# Nanobody edits at a strand and loop of a Pseudoalteromonas tunicata orphan protein

The target, an orphan protein from Pseudoalteromonas tunicata: MTHFKTKPHLAYVWVLLGLMTYLSFTQAMAEPLEQATMTLNPEQCIAMQQGQDCYVTVEINWQSAALLDVCLYANHTQQALFCWQNAQQGAFKQELKTNQNVDFALRSNNNSTPLATSQLKIAWVHKKKGKPRLSWRLF

The starting nanobody, numbered sequentially rather than by an antibody scheme: QVQLQESGGGLVQAGGSLRLSCAASGNTIGDDNIGWYRQAPGKEREFVAAIFYDNLLFYADSVKGRFTISRDNAKNTVYLQMNSLKPEDTAVYYCASLDYDYWGQGTQVTVSS

Predicted structure:
């Protein structure tokens, strides 16, 4: 007698395999890479004439849904202004004097791509062109 | 390769002034972006002030109105003028390149009551 009974658990095996595969896909789907938002207050620094320095204290705020280890940078520098560990939000006051826009970036420790960026924009009441030529060559 | 050397630290009474110098040697330090950082005992190093090549200036809120950063390109030197000093300003002060991982060895500033 060589007949083997079909085991009813073979149908459950296929269902369980499908469930386990489904659960594996859902459990293996990691959250997207952390995202953050960053805002400036104020967002502009207003000077009277084009080329004049503007002096401002900027409050920089960021927030994220995930806990992050991040640092704040200005103008693509290699040294951070401030760092947060295991945080979902942060605030930092930054006093600056500028005659150009200033870029801020929030970066994680092992990633050169920013999680968030913002820009302090300089604006002028009057757009004059009378700057001395020698002064524009300070670079 | 840039080499940075701080000087001008010392002991001063509260309300006094000191000027720190960050002298540079090697290539083009006068064109680099330079920052001052400080570290008090038992604390993390913190940002103090920075001067960019284009004269963009940054100051920590804690030194607002008391400290002034400047540069003399002819001497390849960045200065930190520290006025109205407080005991909380006591730290080792470092200058650093903001563009590279170059740090000076530090200079001690001690502000007594």
């Amino acid at each position: 007698m060589t007949h083997f009974k079909t085991k009813p658990h073979l149908a459950y095996v296929w269902v369980l395999l499908g469930l386990m595969t489904y659960l594996s896909f859902t459990q293996a789907m990691a959250e997207p890479l952390e995202q953050a938002t960053m805002t400036l207050n104020p967002e502009q620094c207003i000077a009277m004439q084009q080329g004049q320095d503007c002096y401002v204290t900027v409050e920089i705020n960021w927030q994220s849904a995930a806990l992050l280890d991040v640092c704040l940078y200005a103008n693509h520098t290699q040294q951070a202004l401030f760092c947060w560990q295991n945080a979902q939000q942060g605030a930092f006051k930054q006093e600056l004097k500028t005659n150009q826009n200033v870029d801020f970036a929030l970066r994680s420790n092992n990633n050169s791509t920013p999680l968030a960026t913002s820009q302090l924009k300089i604006a002028w009441v009057h757009k004059k062109k009378g700057k001395p030529r020698l002064s524009w060559r300070l670079f | 390769q840039v080499q940075l050397q701080e000087s001008g630290g010392g002991l001063v009474q509260a309300g006094g002034s000191l000027r720190l110098s960050c002298a540079a040697s090697g290539n083009t330090i006068g064109d680099d972006n330079i920052g001052w950082y400080r570290q008090a005992p038992g604390k993390e190093r913190e940002f103090v002030a920075a001067i960019f090549y284009d004269n963009l200036l940054f100051y920590a809120d804690s030194v607002k109105g008391r400290f002034t950063i400047s540069r003399d390109n002819a001497k390849n030197t960045v200065y930190l003028q520290m006025n109205s000093l407080k005991p909380e300003d006591t730290a080792v002060y470092y200058c650093a390149s903001l563009d590279y991982d170059y740090w000076g060895q530090g200079t001690q500033v001690t502000v007594s009551s």

The site had two parts. The binder's CDR2 paired, backbone to backbone, with the target strand carrying Glu95 and Lys97, and laid side chains against target Leu96, Val102 and their neighbours. CDR3 met the target loop from Thr77 to Gln79, with framework residues adding contacts to both parts. All structures and binding outcomes here were predicted by computer, not measured.

## CDR2 along the target strand

The first mutant changed binder Leu56 to Tyr and Leu98 to Gln. Leu56 had rested against target Thr98 and Val102, while Leu98 lay on target Thr77 and Gln79 and shared a backbone hydrogen bond with Gln78. The mutant ranked far lower than the start and could not be placed reliably. A bulky ring at 56 or a polar group at 98 may have spoiled the packing.

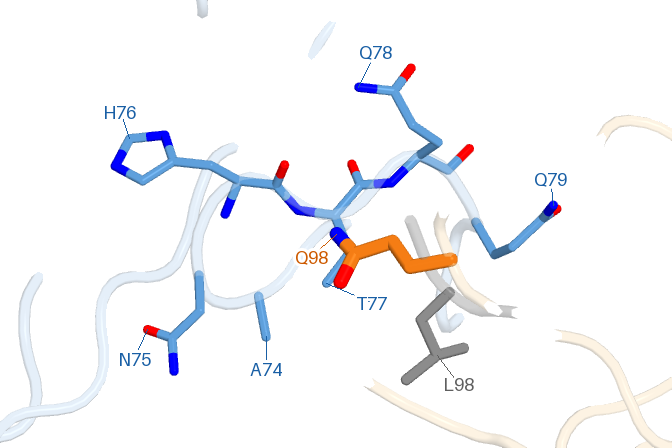
Binder Leu98 to Gln, overlaid on the parent's pose beside target Ala74 to Gln79, with the old side chain gray, the new one orange and target residues blue. Dashes in these pictures mark polar contacts in a single prediction; some don't hold up in repeat predictions, and the text doesn't count them.

Next came Tyr53 to Trp and Leu57 to Tyr. Binder Tyr53 had no consistent partner, whereas Leu57 held target Lys97 through both packing and backbone pairing. These edits were predicted to impair binding. No dependable pose emerged, though Leu57, being in contact, seemed the likelier loss.

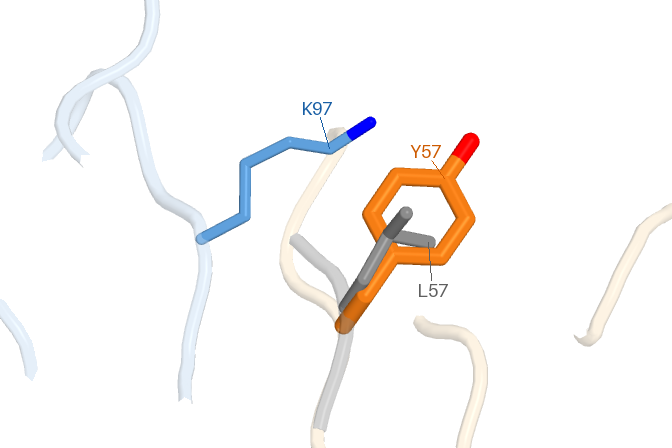
Binder Leu57 to Tyr beside target Lys97.

The same binder positions, one free and one against target Lys97, then took Tyr53 to Pro and Leu57 to Glu. This mutant scored below the parent sequence, with its placement uncertain. Proline may have distorted CDR2, or glutamate may have replaced leucine's nonpolar surface poorly.

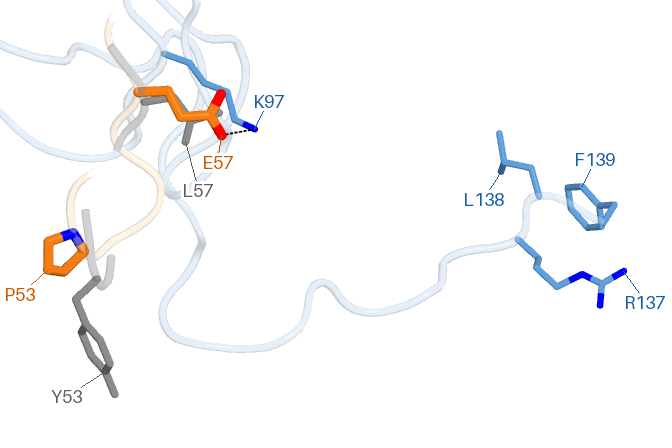
Binder Leu57 to Glu and Tyr53 to Pro, with target Lys97 and Arg137 to Phe139.

Asp54 to Gly and Leu56 to Ser shortened two binder side chains, the first grazing target Asn99 and Gln100, the second covering target Thr98 and Val102. The result was a far poorer predicted binder without a settled pose. Serine was plausibly too small and polar for that patch, and glycine could have loosened the turn.

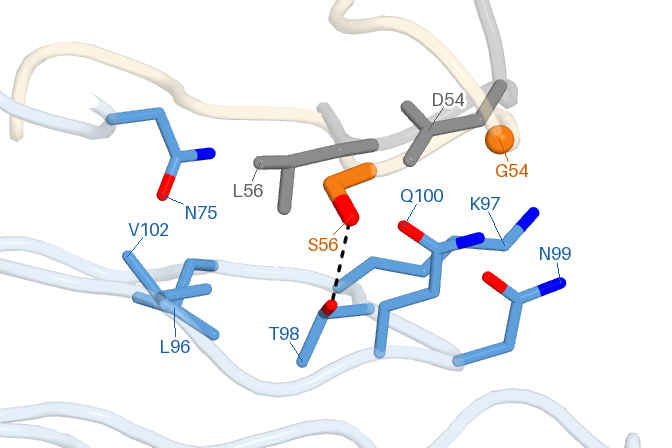
Binder Leu56 to Ser and Asp54 to Gly near target Thr98, Asn99, Gln100 and Val102.

Binder Leu56 to Ile, again over target Thr98 and Val102, was paired with Ser97 to Gln, where the serine had made a backbone hydrogen bond to target Gln79. This mutant ranked far higher and became the parent sequence. Ile56 kept the same partners, Gln97 only brushed target Gln79, and binder Tyr59 lost its backbone hydrogen bond to target Gln94. These contacts did not explain the gain. Isoleucine's β-branching may have suited the strand, but neither edit was tested alone.

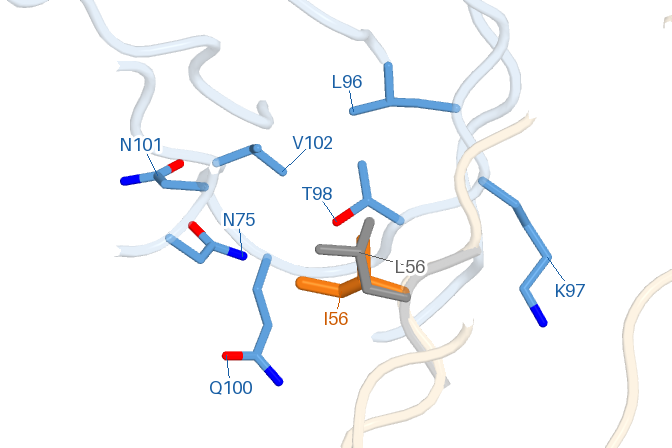
Binder Leu56 to Ile among target Leu96, Thr98, Val102 and their neighbours.

## CDR3 at the target loop

On the new parent sequence, binder Gln97 to Ser was combined with Tyr100 to Asp. Gln97 had skimmed target Gln79, to which Tyr100 made a backbone hydrogen bond. The pair was predicted to impair binding greatly, and gave no trustworthy pose. Since serine had been workable at 97 in the start, suspicion fell more on trading an aromatic ring for a charge.

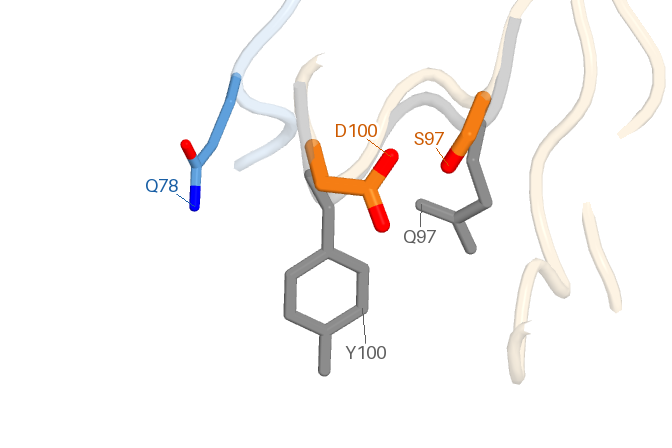
Binder Tyr100 to Asp and Gln97 to Ser, with target Gln78.

## The CDR2 turn and packing face

Binder Asp54, by now hydrogen-bonded to target Gln100, and Leu57, on target Lys97, were edited together as Asp54 to Thr and Leu57 to Asp. The mutant scored far below the parent sequence, and its position was unresolved. Aspartate is a poor strand former and may have weakened the pairing at 57, although the edit at 54 could also have contributed.

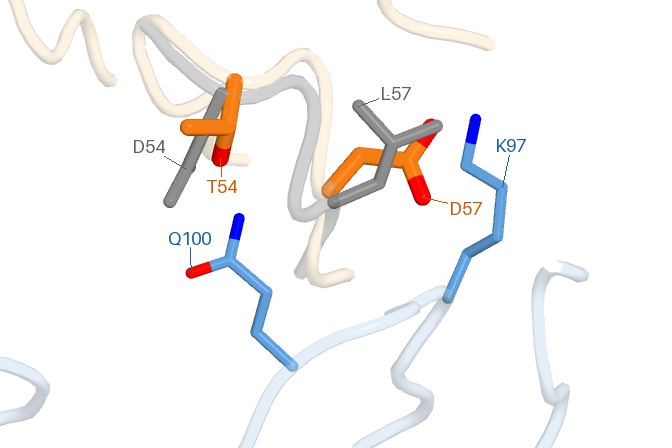
Binder Leu57 to Asp and Asp54 to Thr, overlaid on the parent's pose with target Lys97 and Gln100.

Another mutant carried Phe52 to Tyr and Tyr59 to Asp. Binder Phe52 had leaned on target Asn75 and Thr77, and Tyr59 had packed and paired backbones with target Glu95. It ranked far lower, with no reliable complex to inspect. An acid at 59 might have been repelled by that glutamate, and the added hydroxyl at 52 might have lacked room.

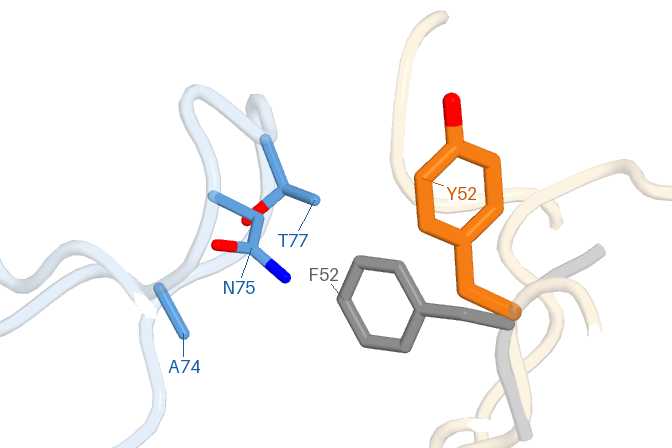
Binder Phe52 to Tyr, superimposed on the parent's pose near target Ala74, Asn75 and Thr77.

Leu57 to Val and Phe58 to Arg altered adjacent binder residues. Leu57 had faced target Lys97, while Phe58 spread over target Ala74, Gln94, Leu96, Val102 and Phe104. This was a much poorer predicted binder, again of uncertain placement. Burying a charge on that largely hydrophobic surface was the probable cost, though valine's share could not be separated.

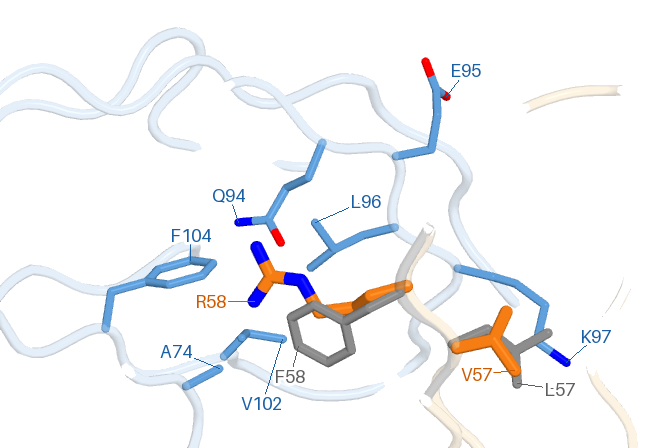
Binder Phe58 to Arg and Leu57 to Val, overlaid on the parent's pose with target Ala74, Gln94 to Lys97, Val102 and Phe104.

Binder Phe58 to Ile replaced the ring on that same surface, while Gln97 to Ser replaced the residue grazing target Gln79. The edits were predicted to improve binding, and both were carried forward. Ile58 packed on just target Gln94 and Leu96, and Ser97 regained its backbone hydrogen bond to target Gln79. A compact, strand-favouring hydrophobe may have fitted better despite covering less, or the restored bond may have helped.

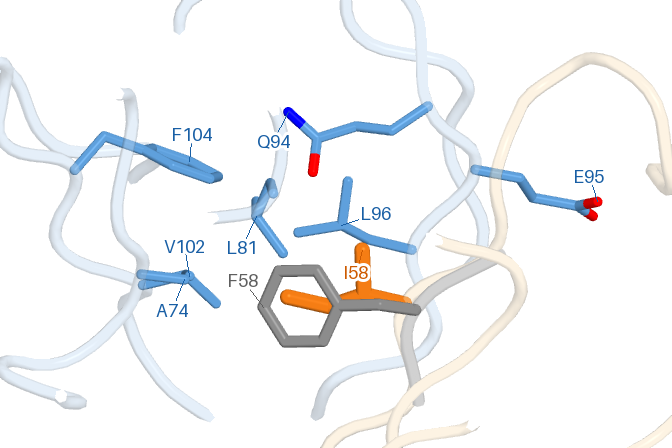
Binder Phe58 to Ile among target Ala74, Leu81, Gln94, Leu96, Val102 and Phe104.

## Around target Lys97

From this parent sequence came Leu57 to Asp and Ser97 to His, changing the binder residues that packed on target Lys97 and bonded to target Gln79, respectively. The mutant ranked far lower. Yet Asp57 kept the pairing and packing and added a salt bridge to the lysine, and binder Gly65 gained a backbone hydrogen bond to target Glu95. His97 scarcely reached target Gln79, and binder Asp54 lost its bond to target Gln100. The salt bridge perhaps could not repay those losses and the cost of desolvating its charges.

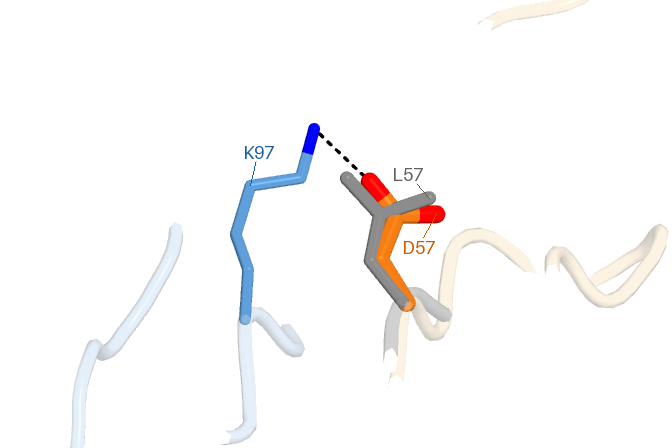
Binder Leu57 to Asp beside target Lys97.

Binder Leu57 to Glu put a longer acid against target Lys97, alongside Tyr100 to Asp at a backbone contact with target Gln79. This scored far below the parent sequence. Glu57 retained leucine's contacts and formed the salt bridge, and Asp100 kept the backbone bond. Binder Ser97 lost its bond to target Gln79, while binder Asn33, Asp54 and Asp99 gained contacts with target Thr77, Gln100 and Gln78, respectively. The contacts did not account for so large a drop.

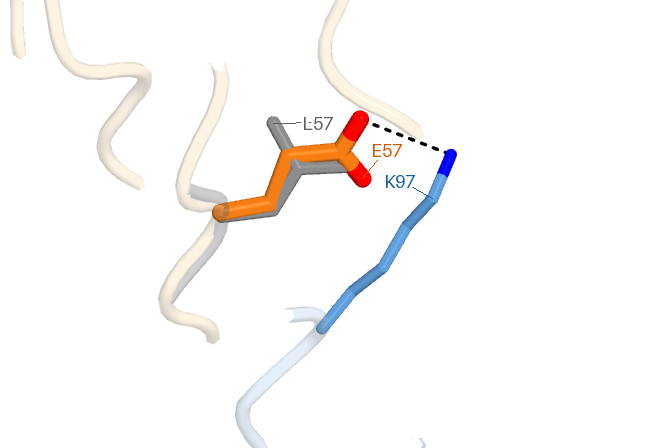
Binder Leu57 to Glu facing target Lys97.

Binder Leu57 to Glu was then combined with Asp54 to Gly, replacing the partners of target Lys97 and Gln100. The mutant was a far poorer predicted binder, with no dependable pose. Losing the aspartate's hydrogen bond and freeing the turn may have compounded the loss of leucine.

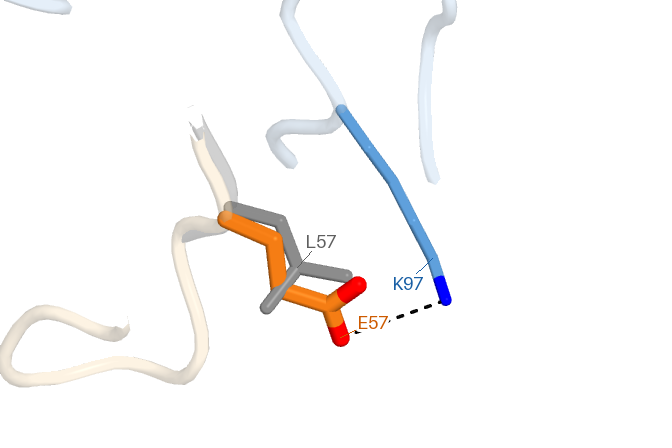
Binder Leu57 to Glu, with target Lys97 alongside.

## Around target Thr77

In CDR3, Asp99 to Tyr accompanied Tyr100 to Leu. Binder Asp99 had only glanced off target Thr77 and Gln78, and Tyr100 had bonded through its backbone to target Gln79. The edits were predicted to impair binding severely, leaving the placement unclear. These side chains may have helped shape CDR3 so that its backbone could meet the target loop.

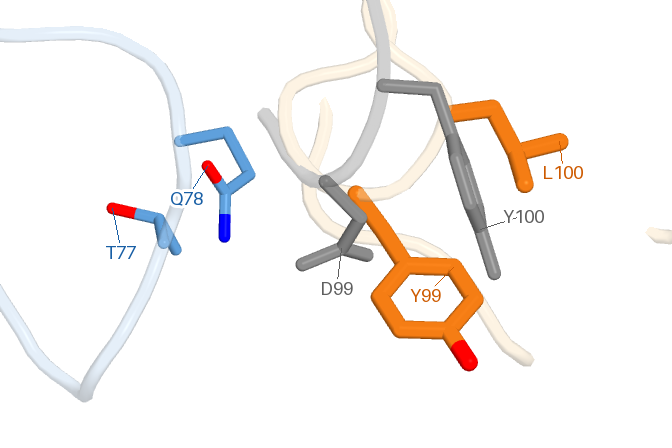
Binder Asp99 to Tyr and Tyr100 to Leu, overlaid on the parent's pose with target Thr77 and Gln78.

Binder Phe52 to His and Asp99 to Gln changed the ring lying on target Asn75 and Thr77 and the acid near target Thr77 and Gln78. This mutant ranked far lower and had no convincing pose. A more polar ring at 52 may have packed less well, which would also fit the tyrosine result, but both came with a second edit.

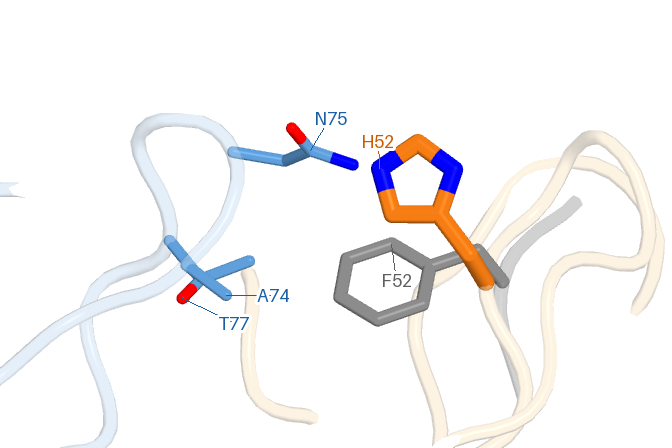
Binder Phe52 to His, superimposed on the parent's pose with target Ala74, Asn75 and Thr77.

## The whole interface

The best design overall: QVQLQESGGGLVQAGGSLRLSCAASGNTIGDDNIGWYRQAPGKEREFVAAIFYDNILIYADSVKGRFTISRDNAKNTVYLQMNSLKPEDTAVYYCASLDYDYWGQGTQVTVSS

It ranked far higher than the start, with a confidently predicted interface. Only Leu56 to Ile and Phe58 to Ile distinguished the two, so glutamine at binder position 97 was not needed for the overall gain.

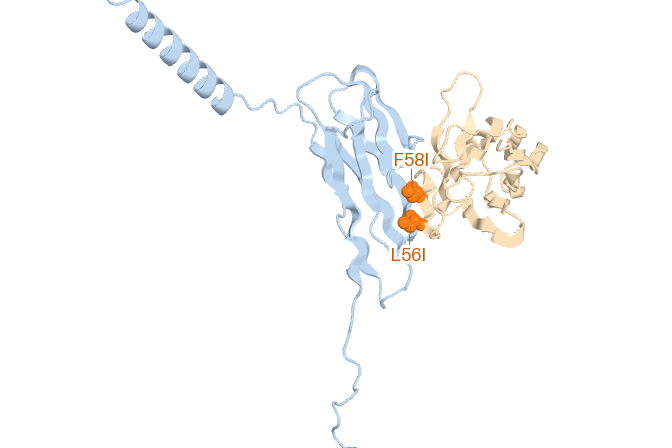
The final complex, with the target pale blue, the binder pale orange, and the Leu56 to Ile and Phe58 to Ile side chains as orange spheres.

The predictions favoured a hydrophobic CDR2 strand: binder Ile56 on target Thr98 and Val102, Ile58 on target Gln94 and Leu96, and Leu57 and Tyr59 pairing backbones with target Lys97 and Glu95. They also favoured keeping binder Phe52 against target Asn75 and Thr77, Asp54 bonded to target Gln100, and a CDR3 whose Ser97, Leu98 and Tyr100 held the target loop through backbone bonds. Binder Tyr37, Phe47, Asp61, Lys64 and Trp103 supplied framework contacts that were never varied.

Because edits came in pairs, the things to avoid remained inferences: tyrosine or serine at binder position 56, a charge at 57, 58, 59 or 100, and a more polar ring at 52. Even opposite target Lys97, where an acid could form a salt bridge, the predictions consistently preferred designs that kept leucine.